Designing a minibinder against a DUF4411 family protein

The starting design was a 65-residue minibinder, modelled with its second and third helices lying against a mostly helical face of a DUF4411 family protein from Leifsonia aquatica.

Target sequence: MYVIDASSLVQIREHFNHKESEVAAALERIHALINAGQAGFPSCVVKNCKEFVPETYLAAWVLAVSGSVAVRDVPYEHQVSAVNRVPDLTDPDDQDDSALQVVAYALSFQQPGVTVVVVSEEQGTHPTRQSLSEACAALSIECISMEEMLARI

Starting binder sequence: QESESEESISSSSPLRLAILRALADFKKRVENGSVSDDDFYEVLESLIDLFGLTEEEIWDLLDRL

Modelled complex:
Amino acid sequence: MYVIDASSLVQIREHFNHKESEVAAALERIHALINAGQAGFPSCVVKNCKEFVPETYLAAWVLAVSGSVAVRDVPYEHQVSAVNRVPDLTDPDDQDDSALQVVAYALSFQQPGVTVVVVSEEQGTHPTRQSLSEACAALSIECISMEEMLARI
Amino acid sequence: QESESEESISSSSPLRLAILRALADFKKRVENGSVSDDDFYEVLESLIDLFGLTEEEIWDLLDRL
């Protein structure tokens, strides 16, 4: 189960140097994983893609494929768990809690027989809070880049 | 000319086809009750603006898939 952050979805265009047929092929592969219940993202990722790359075919694709993501909501119990286990992931001076939402969403899929992998470009350190990769490491959740995801699928 | 239009359509929109296929699957999930009609129509309105098409034209494209 791949949990995909907005940073990684928007990175797909840069990965292929904006070559439309290669981008489209990657999007179709991710769409197939979404339909199989092997990839997904919370609602904040849809909003972030629209804000990051407004009026693009990528943002339109994320909107269109979001209906095939079976669960986009993040239950409050998993948000509370994330705050308690990785409290430094939130930045009190920033209203955007997308990193927390992505981690809480990943926690909601953890169960026996299900491996969850977070996909984010937020690797290494973040200047004002714990990074997604650091938070995932603390939770024993694998965190990879979109480049790494595209190599595996 | 018809030939030029067909080449332009087939060669210029691999991303558009990916979007339309995703929208077609969304529609199927609305039809089987997995997601709400309201969510689908919000997305449809956004795609109308992006493609510069009418709602009827998008429905016609979906029917061909």

All structures and outcomes here are a structural model's predictions, plausible but not confirmed by experiment.

Binder helix 2 set L15, I19 and A22 along a largely nonpolar strip that included target V23, A24, Y57, W61, A64 and V65. Beside it, binder R21 formed a salt bridge with target E28, while binder D25 and R29 supplied hydrogen bonds. Helix 3 laid V43, L47, L50 and F51 along target Y57, A60, L63 and A64. Each round changed one residue of the incumbent, the best design so far.

Round 1 made the change L17->N in helix 2, which was predicted to be tolerated. The leucine only grazed target E28, as did the asparagine. A side chain so little involved in the interface probably had no useful packing to lose. With nothing gained, the starting design remained the incumbent.

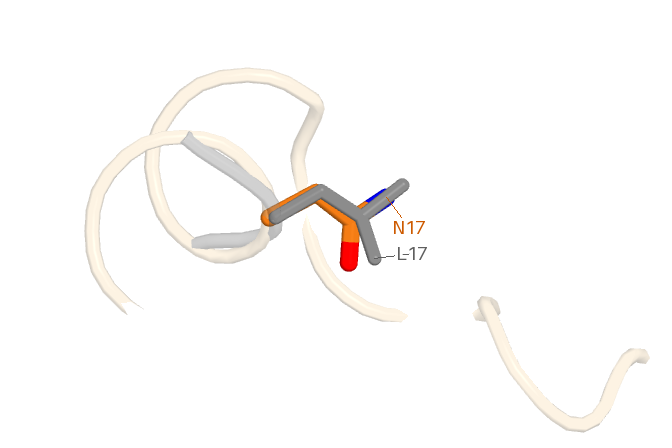
L17->N is shown with the old side chain gray and the new one orange; target residues, blue in the close-ups, are too distant to appear here. These views use one predicted model apiece and draw its polar contacts as dashes; the text goes by what most predictions agree on, which may be fewer bonds.

In round 2, L15->F in helix 2 lowered predicted affinity and was dropped. Leucine nestled among target E20, V23, A24 and Y57. Phenylalanine reached target L27 but gave up A24. Both side chains are hydrophobic, so the likely problem was shape, with a broad, rigid ring fitting less well than a branched chain.

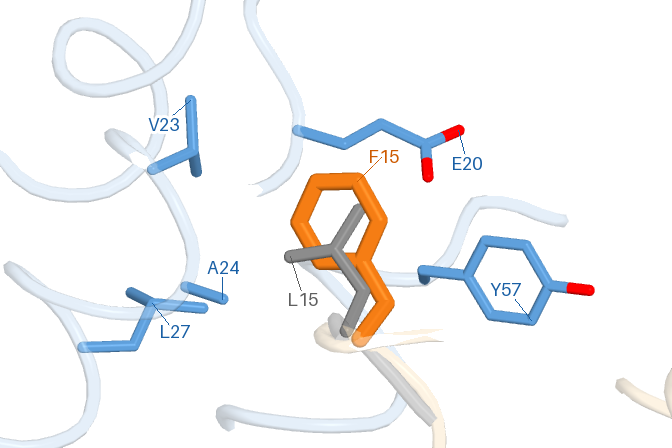
L15->F is shown among target E20, V23, A24, L27 and Y57.

Round 3 tried L23->K in helix 2, and it was predicted to be severely damaging. The leucine had only brushed target A64, yet with lysine the binder could not be placed reliably. That slight contact does not explain the result. Possibly the leucine helped hold the binder's helices together, a job ill suited to a charged residue.

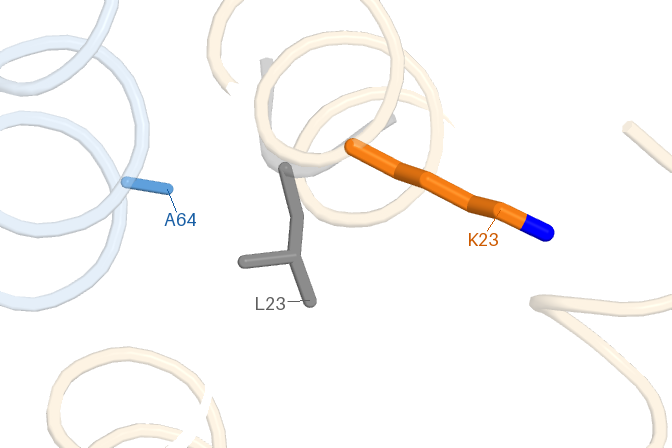
L23->K is overlaid on the earlier pose beside target A64.

Round 4 brought L17->K, leaving predicted affinity about the same. Lysine, like leucine, hardly met target E28. Elsewhere, binder S13 gained a hydrogen bond to target E20 and binder P14 reached target A24, but these additions brought no clear benefit, and the incumbent stayed.

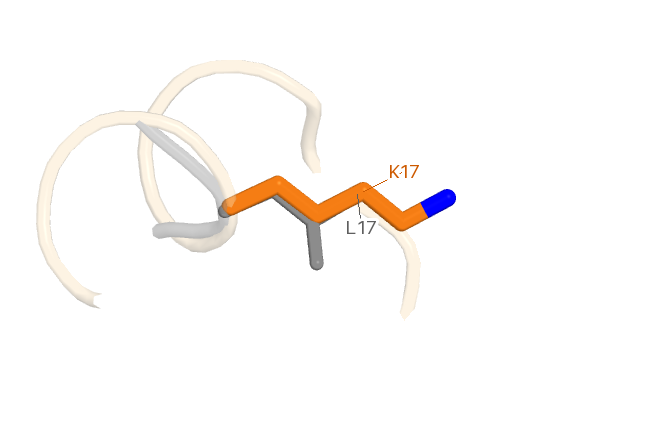
L17->K is shown with no target residue near enough to draw.

The change in round 5, V43->K in helix 3, gave a predicted loss. Valine rested on target L63 and A64, whereas lysine kept only L63. Binder L47 and F51 picked up contacts, but binder L50 left target Y57. A long, charged side chain apparently suited this nonpolar patch poorly, and it was not kept.

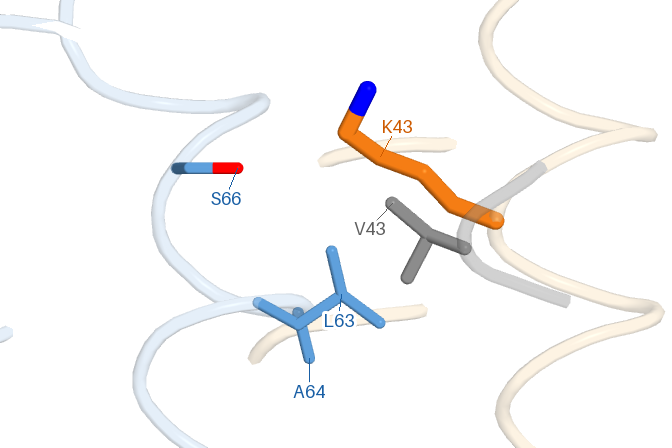
V43->K is shown with target L63, A64 and S66.

Predicted affinity was lower after round 6 introduced L47->D, one turn further along helix 3. Leucine had covered target A60, while aspartate only skimmed target A60 and L63. Closer contact between binder L23 and target A64 did not compensate. The change probably cost hydrophobic packing and left a charge facing side chains that could not pair with it.

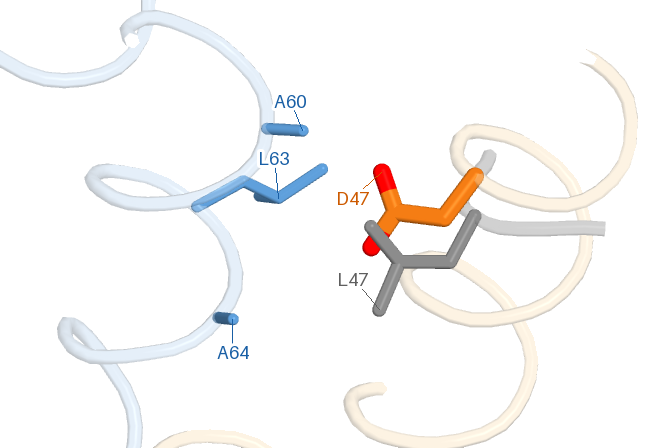
L47->D is shown near target A60, L63 and A64.

In round 7, L15->D was predicted to be damaging. Aspartate stayed against target E20 and Y57 but lost the leucine's contacts with target V23 and A24. It also brought a negative charge close to that of E20, so repulsion may have added to the cost of the lost packing.

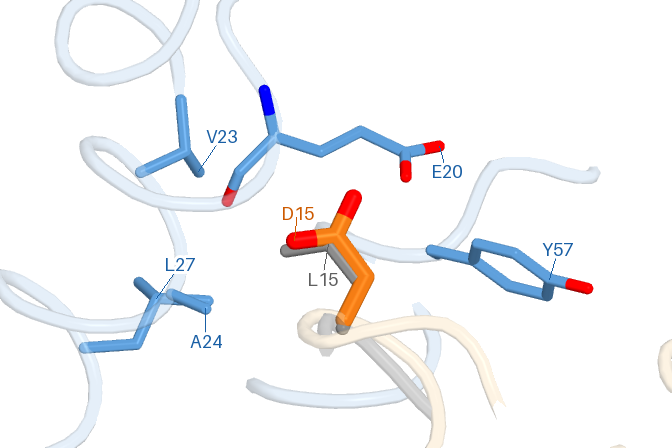
L15->D is shown among target E20, V23, A24, L27 and Y57.

Round 8 tested L23->R and produced a large predicted loss. The leucine had lain lightly against target A64, and the arginine variant had no dependable placement to inspect. Since lysine behaved alike, the position seemed unable to house a long, positively charged side chain.

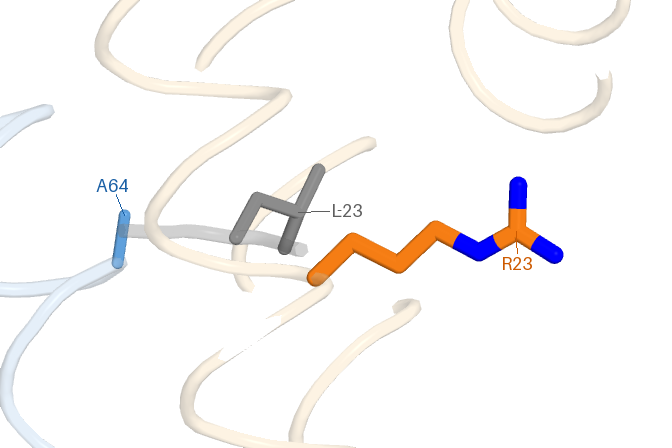
L23->R is overlaid on the earlier pose beside target A64.

With L15->N in round 9, predicted affinity was lower. Asparagine retained target E20 and Y57 but lost V23 and A24, and a new hydrogen bond from binder S13 to target E20 did not rescue it. Asparagine is roughly a neutral counterpart of aspartate, which suggests that repulsion was not the whole problem in round 7.

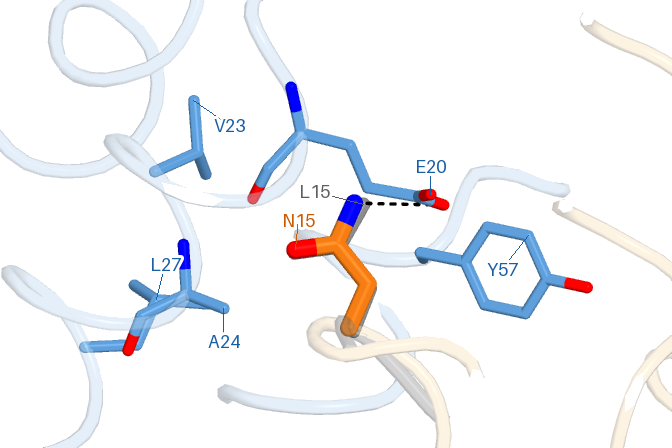
L15->N is shown with target E20, V23, A24, L27 and Y57.

Round 10 made A22->Y in helix 2, a change predicted to be highly damaging. Alanine sat against target A64 and V65, and with tyrosine no trustworthy arrangement of the complex emerged. Alanine's single methyl group lets helices approach closely, so there was probably no room for an aromatic ring.

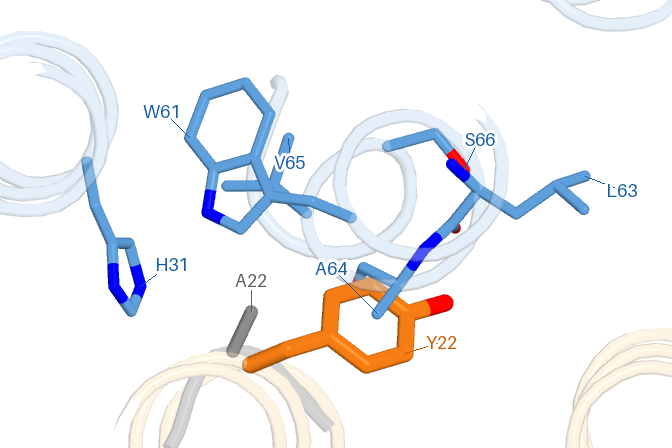
A22->Y is overlaid on the earlier pose near target H31, W61, A64 and V65.

In round 11, R29->N in helix 2 was predicted to be tolerated. Arginine's hydrogen bonds to target N35 and S68 gave way to one between asparagine and the backbone of target G67, and binder D39 lost its salt bridge with target R72. These polar contacts seemed replaceable, perhaps because water competes for them. The starting design was still the incumbent.

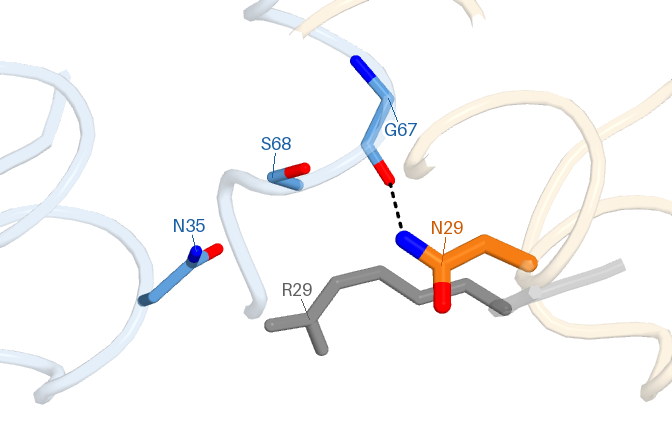
R29->N is shown with target N35, G67 and S68.

Round 12 introduced A18->Y in helix 2, and predicted affinity was far lower. Alanine had been tucked against target E28, while the tyrosine variant could not be positioned with confidence. Binder positions 18 and 22 lie a turn apart on the same helical face, so crowding was again the likely cause.

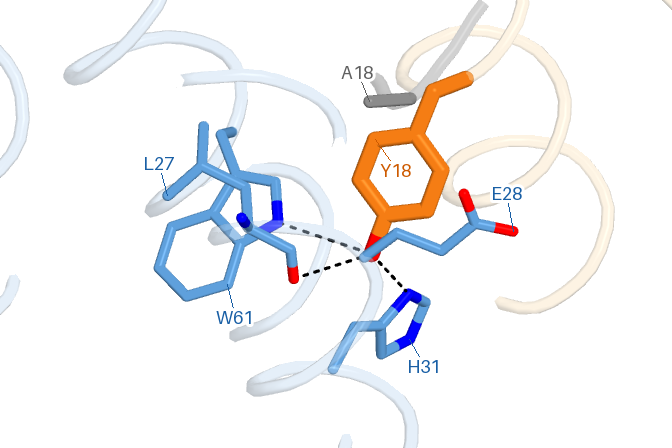
A18->Y is shown with target L27, E28, H31 and W61.

L15->S, in round 13, gave a predicted loss. Serine still touched target E20 and Y57, and both it and binder S13 formed hydrogen bonds with E20, but the contacts with target V23 and A24 disappeared. Phenylalanine, aspartate, asparagine and serine had all lost A24, suggesting that leucine's nonpolar fit mattered more than added polar bonds.

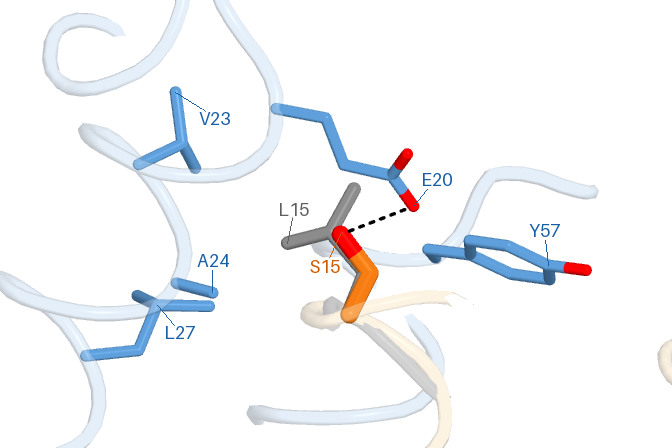
L15->S is shown among target E20, V23, A24, L27 and Y57.

Round 14 tried V43->A, which was predicted to be advantageous. Alanine kept the valine's contacts with target L63 and A64, while binder P14, L23 and D39 settled against target A24, A64 and L63, respectively. The smaller side chain may have let the binder sit closer, which the longer lysine would not allow. Alanine also favors helices more than valine does. This variant became the incumbent.

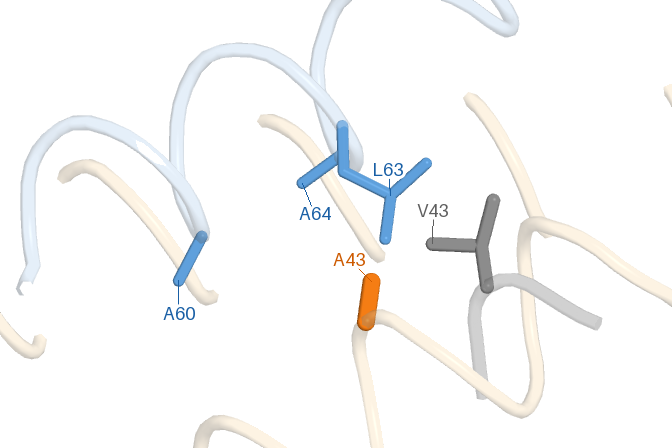
V43->A is shown with target A60, L63 and A64.

In round 15, L50->D in helix 3 lowered predicted affinity relative to the new incumbent. Leucine lay on target T56 and Y57, whereas aspartate formed a salt bridge with target K50. The binder shifted, gaining contacts along helix 3 but losing some at P14, A18 and F26 in helix 2. The ion pair apparently could not replace a hydrophobic anchor, and the change was discarded.

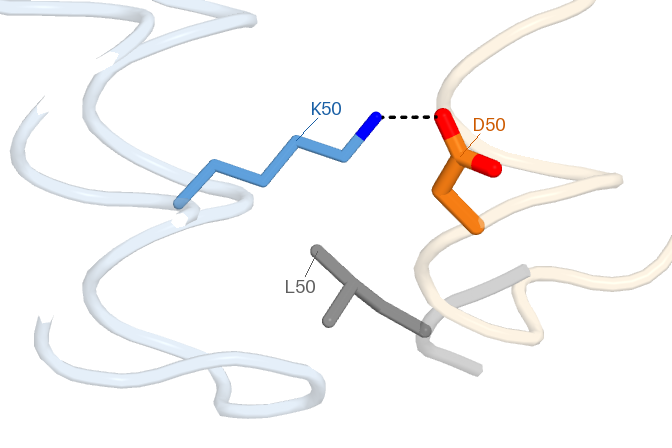
L50->D is shown beside target K50, with the old binder overlaid on the new pose.

Round 16 made P14->T at the start of helix 2, with essentially no change in predicted affinity. Proline rested against target E20, S21 and A24, all of which threonine only brushed. That packing seemed to contribute little, despite its nearness to the sensitive binder L15. The incumbent kept its proline.

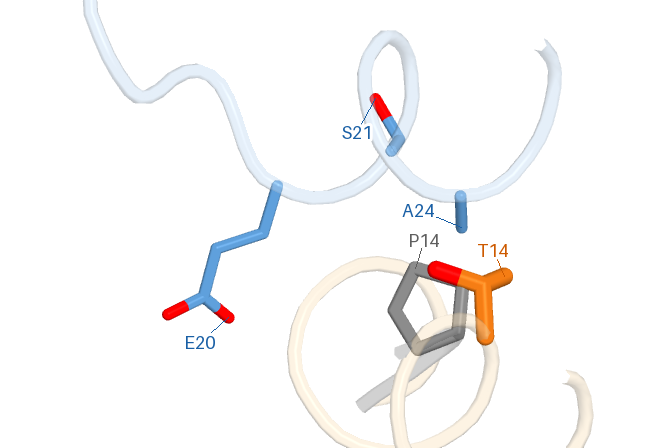
P14->T is shown with target E20, S21 and A24.

In round 17, D25->S in helix 2 brought a predicted gain and was kept. Aspartate had hydrogen-bonded to target H31 and N35, which serine scarcely reached. Binder D39 also traded its salt bridge with target R72 for a hydrogen bond to target S66. The contacts do not readily explain the gain, though partly burying the aspartate's charge may have cost more than its bonds repaid.

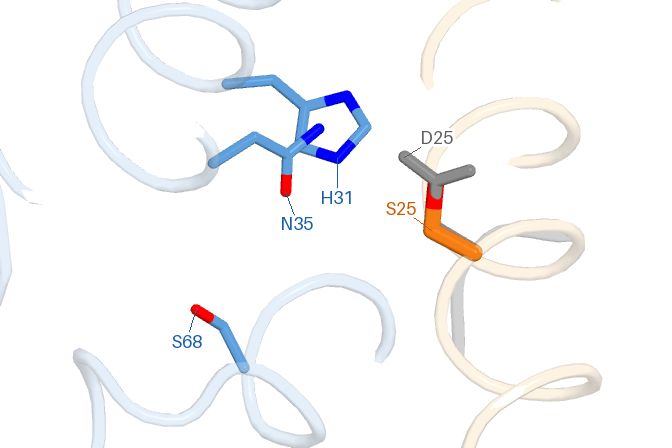
D25->S is shown with target H31, N35 and S68.

The best design overall carried V43->A and D25->S, and its predicted affinity was far higher than that of the starting design, with a confidently modelled interface.

Final binder sequence: QESESEESISSSSPLRLAILRALASFKKRVENGSVSDDDFYEALESLIDLFGLTEEEIWDLLDRL

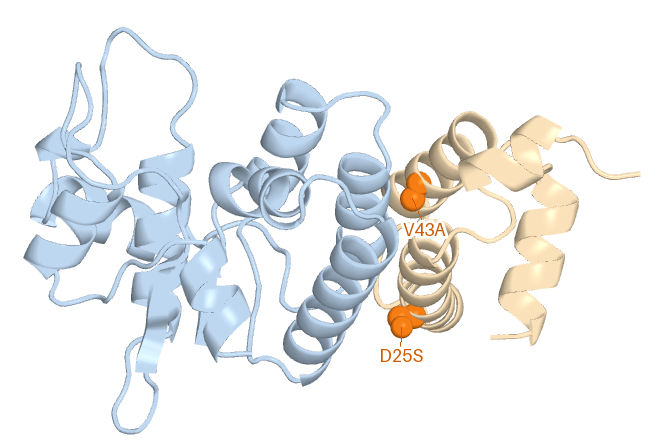
The final complex is shown with the target pale blue, the binder pale orange, and the side chains from V43->A and D25->S as orange spheres.

The predictions favor a binder that covers this target's nonpolar strip with closely fitted side chains. That means leucine at binder position 15, against target V23, A24 and Y57, and leucines at binder positions 23, 47 and 50. Where the helices approach closely, at binder positions 18, 22 and 43, they favor alanine, and at 25 serine over aspartate. Binder I19, R21 and F26 also contributed contacts but were never varied, while positions 14, 17 and 29 accepted the substitutions tried.

The predictions disfavor aromatic bulk at binder positions 15, 18 and 22, polar residues at 15, and the charges tried at 23, 43, 47 and 50. On this surface, a new hydrogen bond or salt bridge was not predicted to repay the loss of well-fitted hydrophobic packing.